Reshaping a nanobody against NifZ

Our target is the nitrogen fixation protein NifZ: MNTVANQVPKFAYGDEVRVVKNIRNDGTYQSNIKGRLLARRGRTGFIRHAGYYQQDQIVYQVHFLDTNEIIGCREVELISAKEHWVNNDFEYGDKAVLTVALNLEGQRIASKNDTVTVLAVDRENDEICYRIQIGEHDIDVPARALTLPADETAGLG

Our starting binder is this nanobody: QVQLVESGGGLVQAGGSLRLSCAASGFTGSVWRMEWYRQAPGKEREGVASISLSGHGTRYADSVKGRFTISRDNAKNTVYLQMNSLKPEDTAVYYCNVKDISPDGTLTNYWGQGTQVTVSA

The two are predicted to dock like this:
Amino acid sequence: MNTVANQVPKFAYGDEVRVVKNIRNDGTYQSNIKGRLLARRGRTGFIRHAGYYQQDQIVYQVHFLDTNEIIGCREVELISAKEHWVNNDFEYGDKAVLTVALNLEGQRIASKNDTVTVLAVDRENDEICYRIQIGEHDIDVPARALTLPADETAGLG
Amino acid sequence: QVQLVESGGGLVQAGGSLRLSCAASGFTGSVWRMEWYRQAPGKEREGVASISLSGHGTRYADSVKGRFTISRDNAKNTVYLQMNSLKPEDTAVYYCNVKDISPDGTLTNYWGQGTQVTVSA
Repeated sequence: MNTVANQVPKFAYGDEVRVVKNIRNDGTYQSNIKGRLLARRGRTGFIRHAGYYQQDQIVYQVHFLDTNEIIGCREVELISAKEHWVNNDFEYGDKAVLTVALNLEGQRIASKNDTVTVLAVDRENDEICYRIQIGEHDIDVPARALTLPADETAGLG
Repeated sequence: QVQLVESGGGLVQAGGSLRLSCAASGFTGSVWRMEWYRQAPGKEREGVASISLSGHGTRYADSVKGRFTISRDNAKNTVYLQMNSLKPEDTAVYYCNVKDISPDGTLTNYWGQGTQVTVSA
């Protein structure tokens, strides 16, 4: 297999891609509403342009046909739409609520309805699993052990 | 009462193979992940392999990738570790770990008592 230099854009015009994390306005969009959700993870769109921002960060213009919007997405925020995808409710940094109590080595470390922080998402099996932070512990749980906080829009900023 | 019984350990020459088993019983909930850990003398317990409920989600420590295979038989509530191309550094007590969500809504990790694997040079 021939190896191409790492600075070549991964996607080309017309490629269908999927967003793997929520894309929010960081203040660079005309709307001036910082933190506004621009594209929800799991949505697909088409590459219309690839460019560079600052020190060789690749930024794509992704066209979402259902809303007819073009949103700037970084390369790490995208995968090919042909890749396997299982929807996840949470991503790094999100708050989630436990649907179960947690025991570790005979000790109750968390109760049902406690709030936890998501550290990672594992999509390698047929069930989404999360690594969560509880006090000093990092622990893996299945997706069904977490649910959305009562106000899922809280903390979008 | 939850019981985990490991078996299949023993003494083997370098380059040989062993198959470990962990029979799980007494669970009334949903076993969502089974794992193998090992602990060599004077070292911390380390993860070796894990497998999801479906059997399709597997993970391996870098030191065993390509040599070990985890599998499970849900009808028998049993997890296996096929260990090939064994090396002296694989010598350890191997522990089964089962992650369960009980019907009352508690996620608990259960540990077996371990089985010794010794790989001679």

Numbering runs sequentially along each chain, with no antibody scheme. Target residues are always identified as such, and all others belong to the binder. The structures and binding effects, however plausible, are only predictions.

The site spans a target strand from Ala101 to Leu104, a largely nonpolar patch around Val141 and Pro142 with Arg144 beside it, and an acidic stretch from Asp122 to Glu127. The binder's CDR3 pairs with the strand, CDR1 lays Trp32 on the patch, and CDR2 faces the acidic stretch. Each design is made from the best so far, which we call the parent.

We begin with Leu107→Tyr and Thr108→Leu. Leu107 makes backbone hydrogen bonds with the target's Ala101 and Asn103 and rests against its Leu102 and Val141, while Thr108 lies on its Asn103. Introducing the pair sharply lowers predicted affinity. No reliable bound arrangement emerges, so there are no new contacts to inspect, and we cannot apportion the blame.

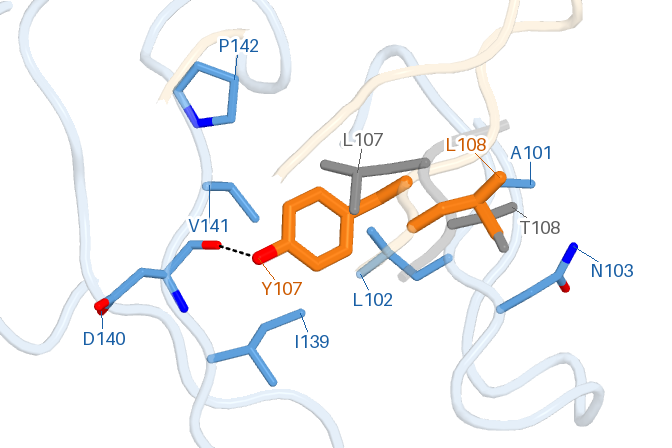
Leu107→Tyr and Thr108→Leu near target Leu102, Asn103 and Val141, with old side chains gray, new ones orange and target residues blue. Each close-up shows one of several predicted models, with close polar atoms joined by dashes; only those that persist from model to model count as bonds in the text.

Next comes Asn109→Gln, at a CDR3 residue that only grazes the target's Asn103 and Leu104. The change severely compromises predicted affinity, and the binder's placement becomes uncertain. Such light contacts do not explain the loss, though there may be little room here for a longer side chain.

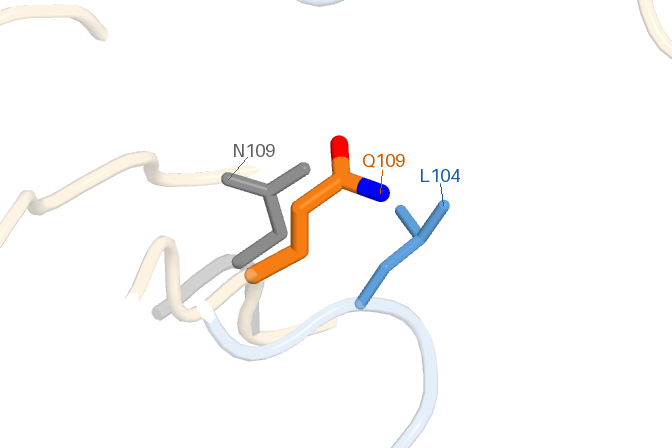
Asn109→Gln, laid onto the parent's pose, beside target Leu104.

Now take Ser52→Leu and Gly105→Tyr. Ser52, in CDR2, touches the target's Asn125, and Gly105, in CDR3, bonds backbone to backbone with its Ala101. Relative to the parent, this design is expected to bind worse. Both contacts survive, and Tyr105 even reaches the target's Val100, so the contacts leave the decline unexplained.

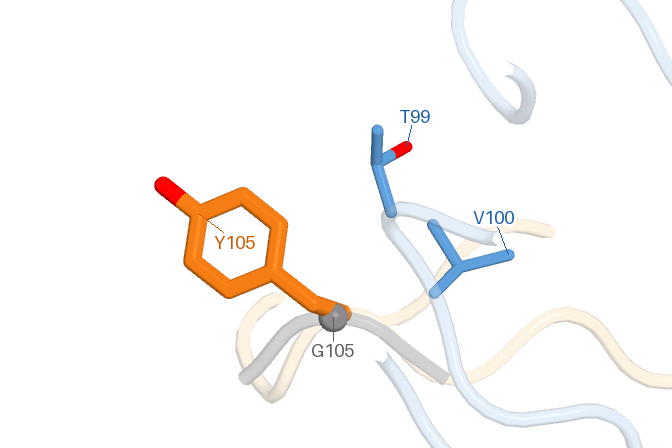
Gly105→Tyr beside target Thr99 and Val100.

Thr106→Asn and Thr108→Arg replace two CDR3 threonines that lie against the target's Asn103, with Thr106 also touching its Ala101. In this mutant, predicted binding is greatly diminished, and no convincing complex forms. Threonine favors an extended backbone, so losing both may unsettle the strand pairing.

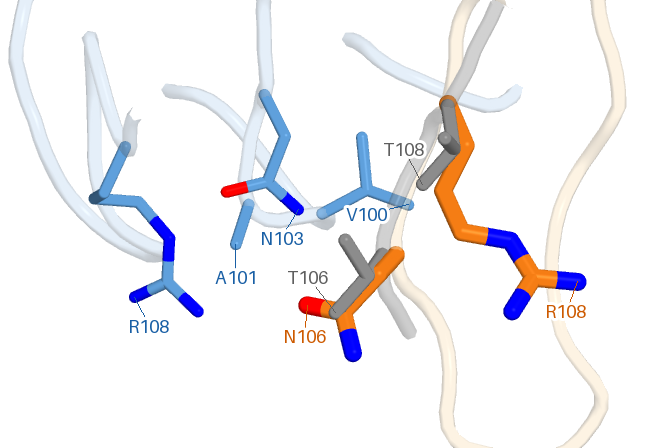
Thr106→Asn and Thr108→Arg with target Ala101, Asn103 and Arg108.

Consider Ser54→Thr with Thr106→Glu. Ser54, in CDR2, hydrogen-bonds to the target's Asp126, and Thr106 sits on its Ala101 and Asn103. The pair hardly moves predicted binding, and the parent stays. Thr54 keeps the hydrogen bond, while Glu106 bonds to the target's Asn103 and forms a salt bridge with its Arg108. That bridge may only repay the cost of taking water from the charges.

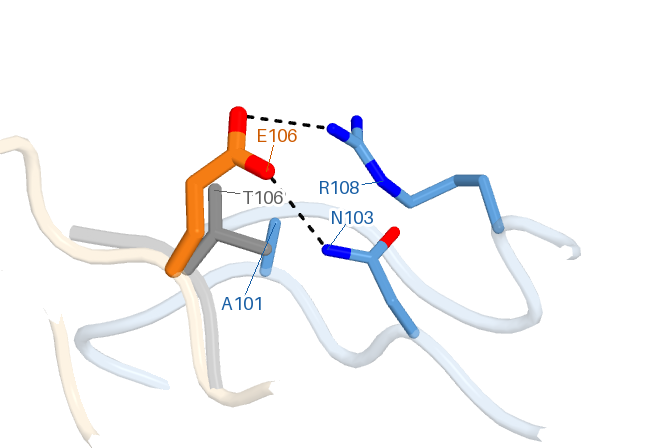
Thr106→Glu with target Ala101, Asn103 and Arg108.

Gly105→Ala and Leu107→Pro alter the two residues whose backbones pair with the target strand. Introducing them lowers predicted affinity drastically, leaving no dependable pose. Proline has no amide hydrogen to donate, so broken pairing is a likely cause, although the alanine may contribute.

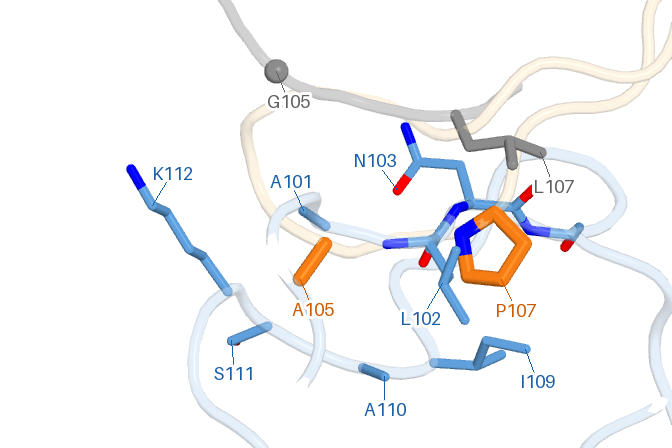
Gly105→Ala and Leu107→Pro, laid onto the parent's pose, along target Ala101 to Leu104.

Then we have Ser54→Ala and Gly105→Phe, where the old residues bond to the target's Asp126 and Ala101 respectively. These changes badly compromise computed affinity, and the binder cannot be placed with confidence. Losing the hydroxyl could matter, as could exchanging a flexible glycine for a bulky ring.

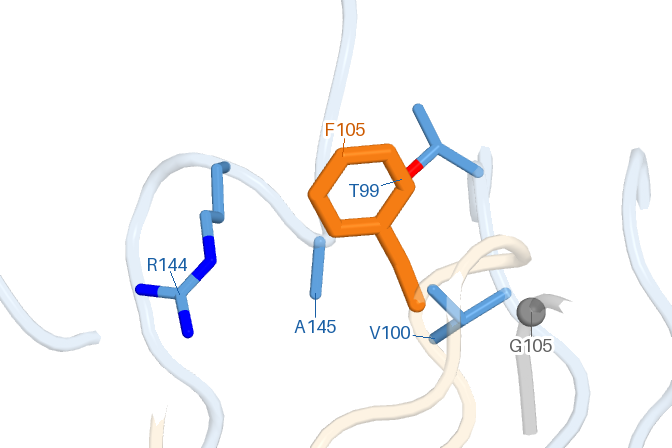
Gly105→Phe, laid onto the parent's pose, near target Thr99, Val100, Arg144 and Ala145.

Now for Leu107→Trp and Asn109→Asp. The leucine side chain contacts the target's Leu102 and Val141, and the asparagine brushes its Asn103 and Leu104. Relative to the parent, this design is predicted to bind better, and both changes carry forward.

Trp107 keeps the leucine's contacts, spreads onto the target's Asn103, Leu104 and Ile139, and hydrogen-bonds to the backbone of its Asp140. Asp109 lies against the target's Leu104 and bonds to the backbones of its Asn103 and Glu105, despite that glutamate's like charge. Framework Trp111 also meets the glutamate. Broader nonpolar cover and longer strand pairing plausibly both help, but we cannot separate them.

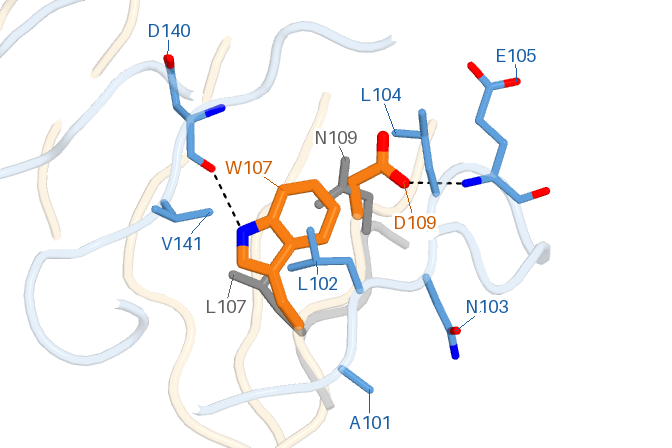
Leu107→Trp and Asn109→Asp with target Ala101 to Glu105, Asp140 and Val141.

Thr108→Gly removes a side chain resting on the target's Asn103. In this mutant, predicted binding is diminished. Although Asp100 gains a salt bridge to the target's Arg144, Gly108 scarcely reaches its Asn103, Trp107 stops packing against its Asn103 and Leu104, and Ile101 leaves its Pro142. Glycine's flexibility may let the whole loop shift.

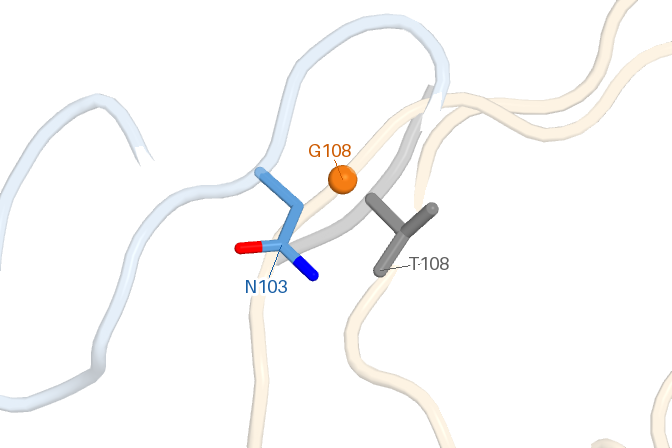
Thr108→Gly beside target Asn103.

Trp107→Tyr and Asp109→Tyr replace the ring that spans the target's Leu102 and Val141 and the acid beside its Leu104. The pair greatly impairs predicted binding, and no trustworthy pose remains. Both designs with Tyr107 have now fared badly, perhaps because its hydroxyl suits this nonpolar spot poorly, but bulk at 109 could equally be responsible here.

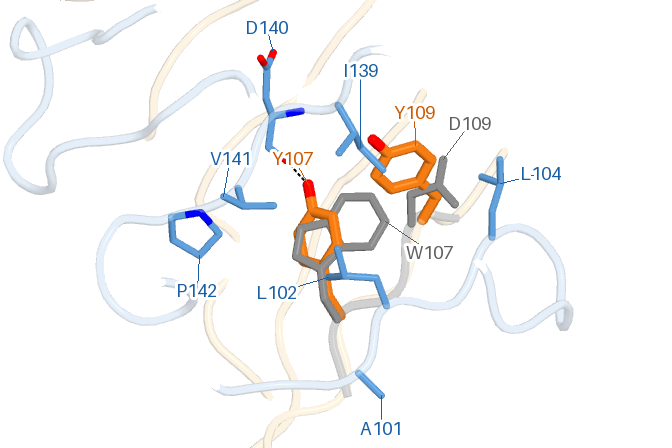
Trp107→Tyr and Asp109→Tyr near target Leu102, Leu104, Ile139 and Val141.

Next are Thr106→Ile and Thr108→Ser. Both threonines touch the target's Asn103, and Thr106 also meets its Ala101. Introducing these changes raises predicted affinity, giving us a new parent. Ile106 stays on the target's Asn103, Ser108 only skims it, and a salt bridge from Arg45 to the target's Glu105 disappears. The contacts do not account for the gain; possibly isoleucine preserves the extended backbone while burying more nonpolar surface.

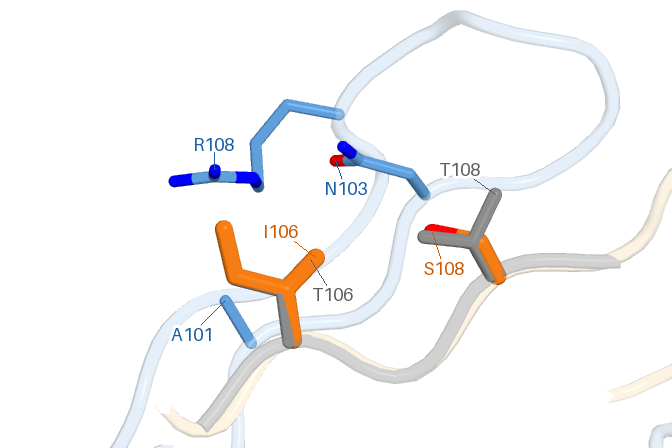
Thr106→Ile and Thr108→Ser with target Ala101, Asn103 and Arg108.

We turn to Ser54→Asn and Ile101→Asn. In this parent Ser54 has no lasting contact, while Ile101, in CDR3, sits on the target's Pro142. The changes heavily compromise predicted affinity. Asn54 bonds to the backbone of the target's Asn125, but Asn101 merely grazes its Val100, Gly105 loses its backbone bond, and Trp107 shifts its packing. A polar amide probably suits the nonpolar patch poorly.

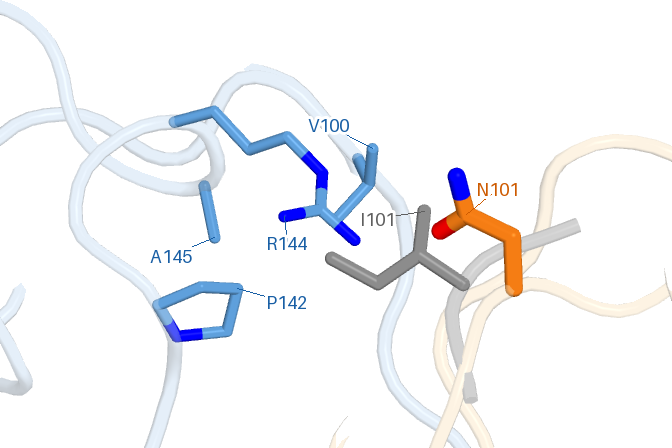
Ile101→Asn among target Val100, Pro142, Arg144 and Ala145.

Take Gly105→Asp with Asp109→Asn. Gly105 pairs with the target's Ala101, and Asp109 lies on its Leu104, close to its Glu105. Relative to the parent, this design is expected to bind about equally, and it is not kept. Asp105 retains the backbone bond, touches the target's Val100 and makes a salt bridge with its Lys112. Asn109 bonds to the target backbone without the charge repulsion. Either these electrostatic gains are small, or the two changes offset each other.

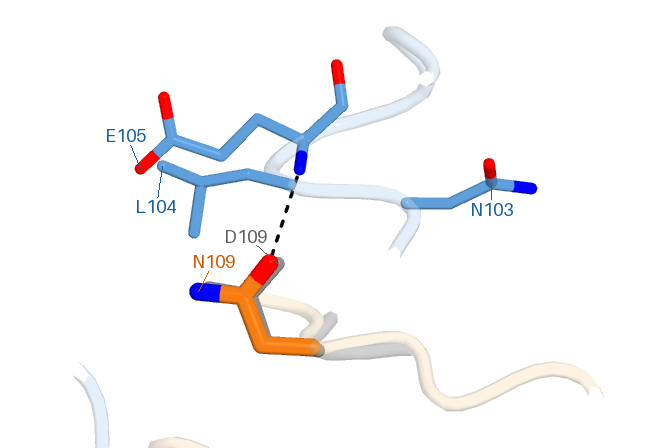
Asp109→Asn with target Asn103, Leu104 and Glu105.

Ile106→Val and Trp107→Phe shrink two neighbors, one resting on the target's Asn103 and the other reaching from that strand to its Ile139 and Val141. The pair leaves predicted binding about where it was, and the parent stands. Val106 touches the target's Ala101 and Asn103, while Phe107 keeps the backbone pairing and contacts its Leu102, Val141 and Pro142. So tryptophan's extra hydrogen bond appears dispensable, at least alongside valine.

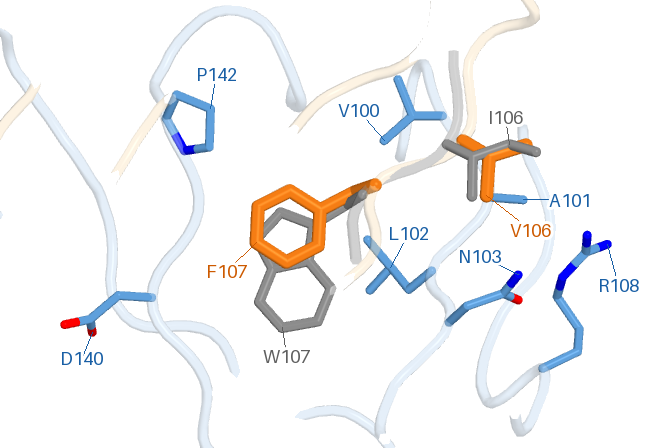
Ile106→Val and Trp107→Phe near target Ala101, Leu102, Asn103 and Pro142.

Now come Ser52→Arg and Ile101→Phe. Ser52 just brushes the target's Glu127, and Ile101 rests on its Pro142. In this mutant, modelled binding is strongly diminished. Arg52 forms salt bridges with the target's Asp122 and Glu127, and Phe101 covers its Val100, Pro142 and Arg144. Yet Gly105 loses its backbone bond, and Trp107 no longer packs against the target's Asn103 and Leu104. The larger side chains may win their contacts by displacing CDR3.

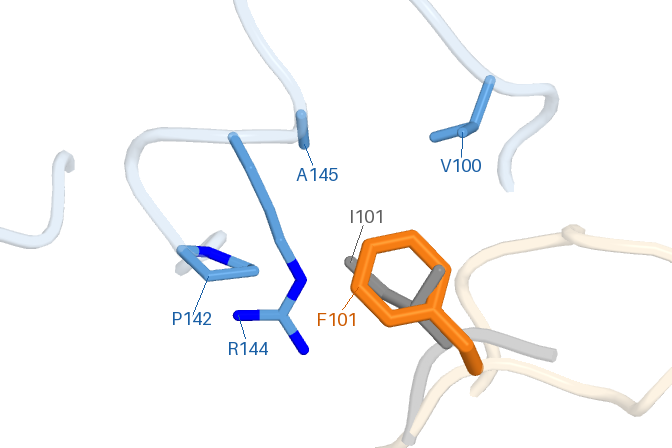
Ile101→Phe among target Val100, Pro142, Arg144 and Ala145.

Ile101→Leu, on its own, moves just a methyl branch in the residue lying on the target's Pro142. It deserves attention because it impairs predicted binding severely. Leu101 contacts the target's Val100 instead, and Trp107 loses its packing against the target's Asn103. Together with the asparagine and phenylalanine designs, this suggests that position 101 needs isoleucine's shape as well as its nonpolar character.

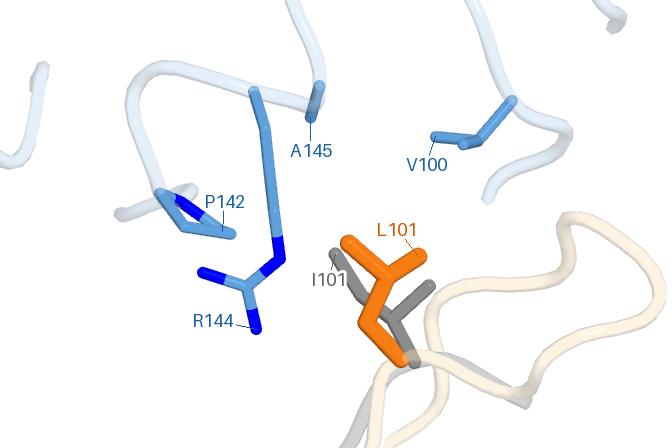
Ile101→Leu among target Val100, Pro142, Arg144 and Ala145.

In CDR2 we have Ser52→Gly and Ser54→Arg, where Ser52 skims the target's Glu127 and Ser54 has no stable partner. Introducing them keeps predicted affinity about level, and the parent is retained. Gly52 makes no consistent contact, and Arg54 scarcely reaches the target's Asp126. A positive charge merely near the acidic loop seems to add little.

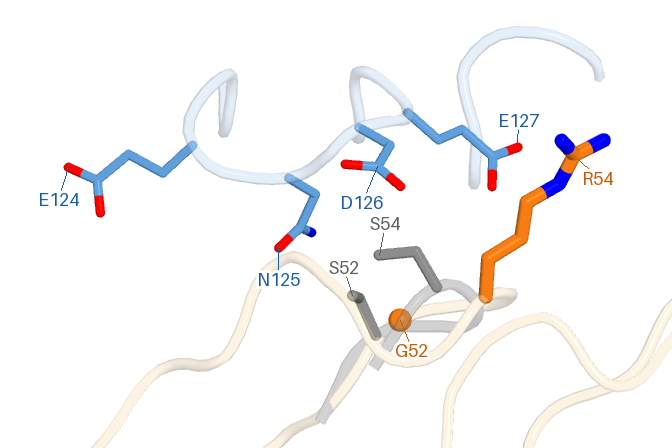
Ser52→Gly and Ser54→Arg beside target Glu124 to Glu127.

Ser30→Tyr changes a CDR1 residue in faint contact with the target's Arg144. The change boosts predicted affinity and is kept. Tyr30 lies against the target's Pro142 and Arg144 and hydrogen-bonds to its Glu127. Elsewhere, the backbones of Leu53 and Ser54 bond to the target's Asp126, and Ile101 reaches its Val100. The ring probably fills space that serine left open, linking the nonpolar patch to the acidic loop.

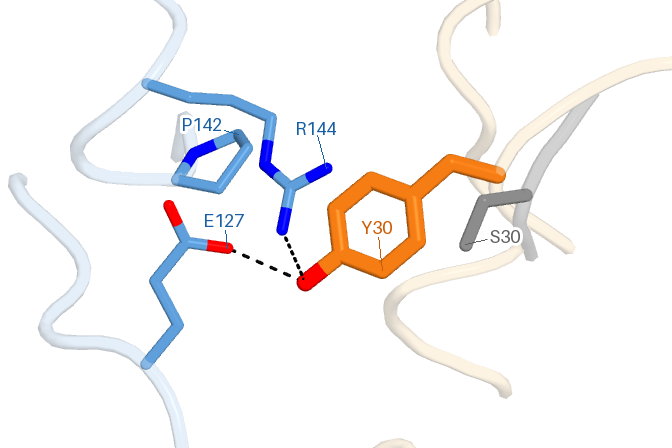
Ser30→Tyr with target Glu127, Pro142 and Arg144.

That gives our best design, predicted to bind far better than the start, with a confidently modelled interface. It carries Ser30→Tyr, Thr106→Ile, Leu107→Trp, Thr108→Ser and Asn109→Asp.

Here is its sequence: QVQLVESGGGLVQAGGSLRLSCAASGFTGYVWRMEWYRQAPGKEREGVASISLSGHGTRYADSVKGRFTISRDNAKNTVYLQMNSLKPEDTAVYYCNVKDISPDGIWSDYWGQGTQVTVSA

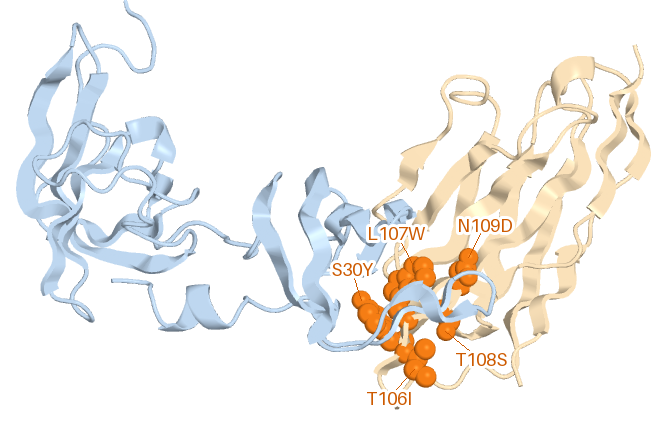
The whole final complex, with the target pale blue, the binder pale orange and side chains that differ from the start as orange spheres.

So what does NifZ want from a binder? The predictions favor a CDR3 that pairs with the target strand through the backbones of positions 105, 107 and 109. They favor a large, mostly nonpolar ring at 107, tryptophan or perhaps phenylalanine, flanked by isoleucine or valine at 106 and serine or threonine at 108, with a short aspartate or asparagine at 109. Around the target's Pro142 they favor Ile101 and Tyr30, alongside Trp32. Arg33 and Arg59 supply salt bridges to target aspartates, though like Trp32 they were never varied. Small serines at 52 and 54 suffice for the acidic loop.

The predictions argue most clearly against leucine at 101, glycine at 108 and glutamine at 109, each tested alone. From paired changes, they also caution against other replacements at 101, proline or tyrosine at 107, and aromatic rings at 105. No design that added a salt bridge improved on its parent, so the computed preference is for close packing that leaves the strand pairing undisturbed.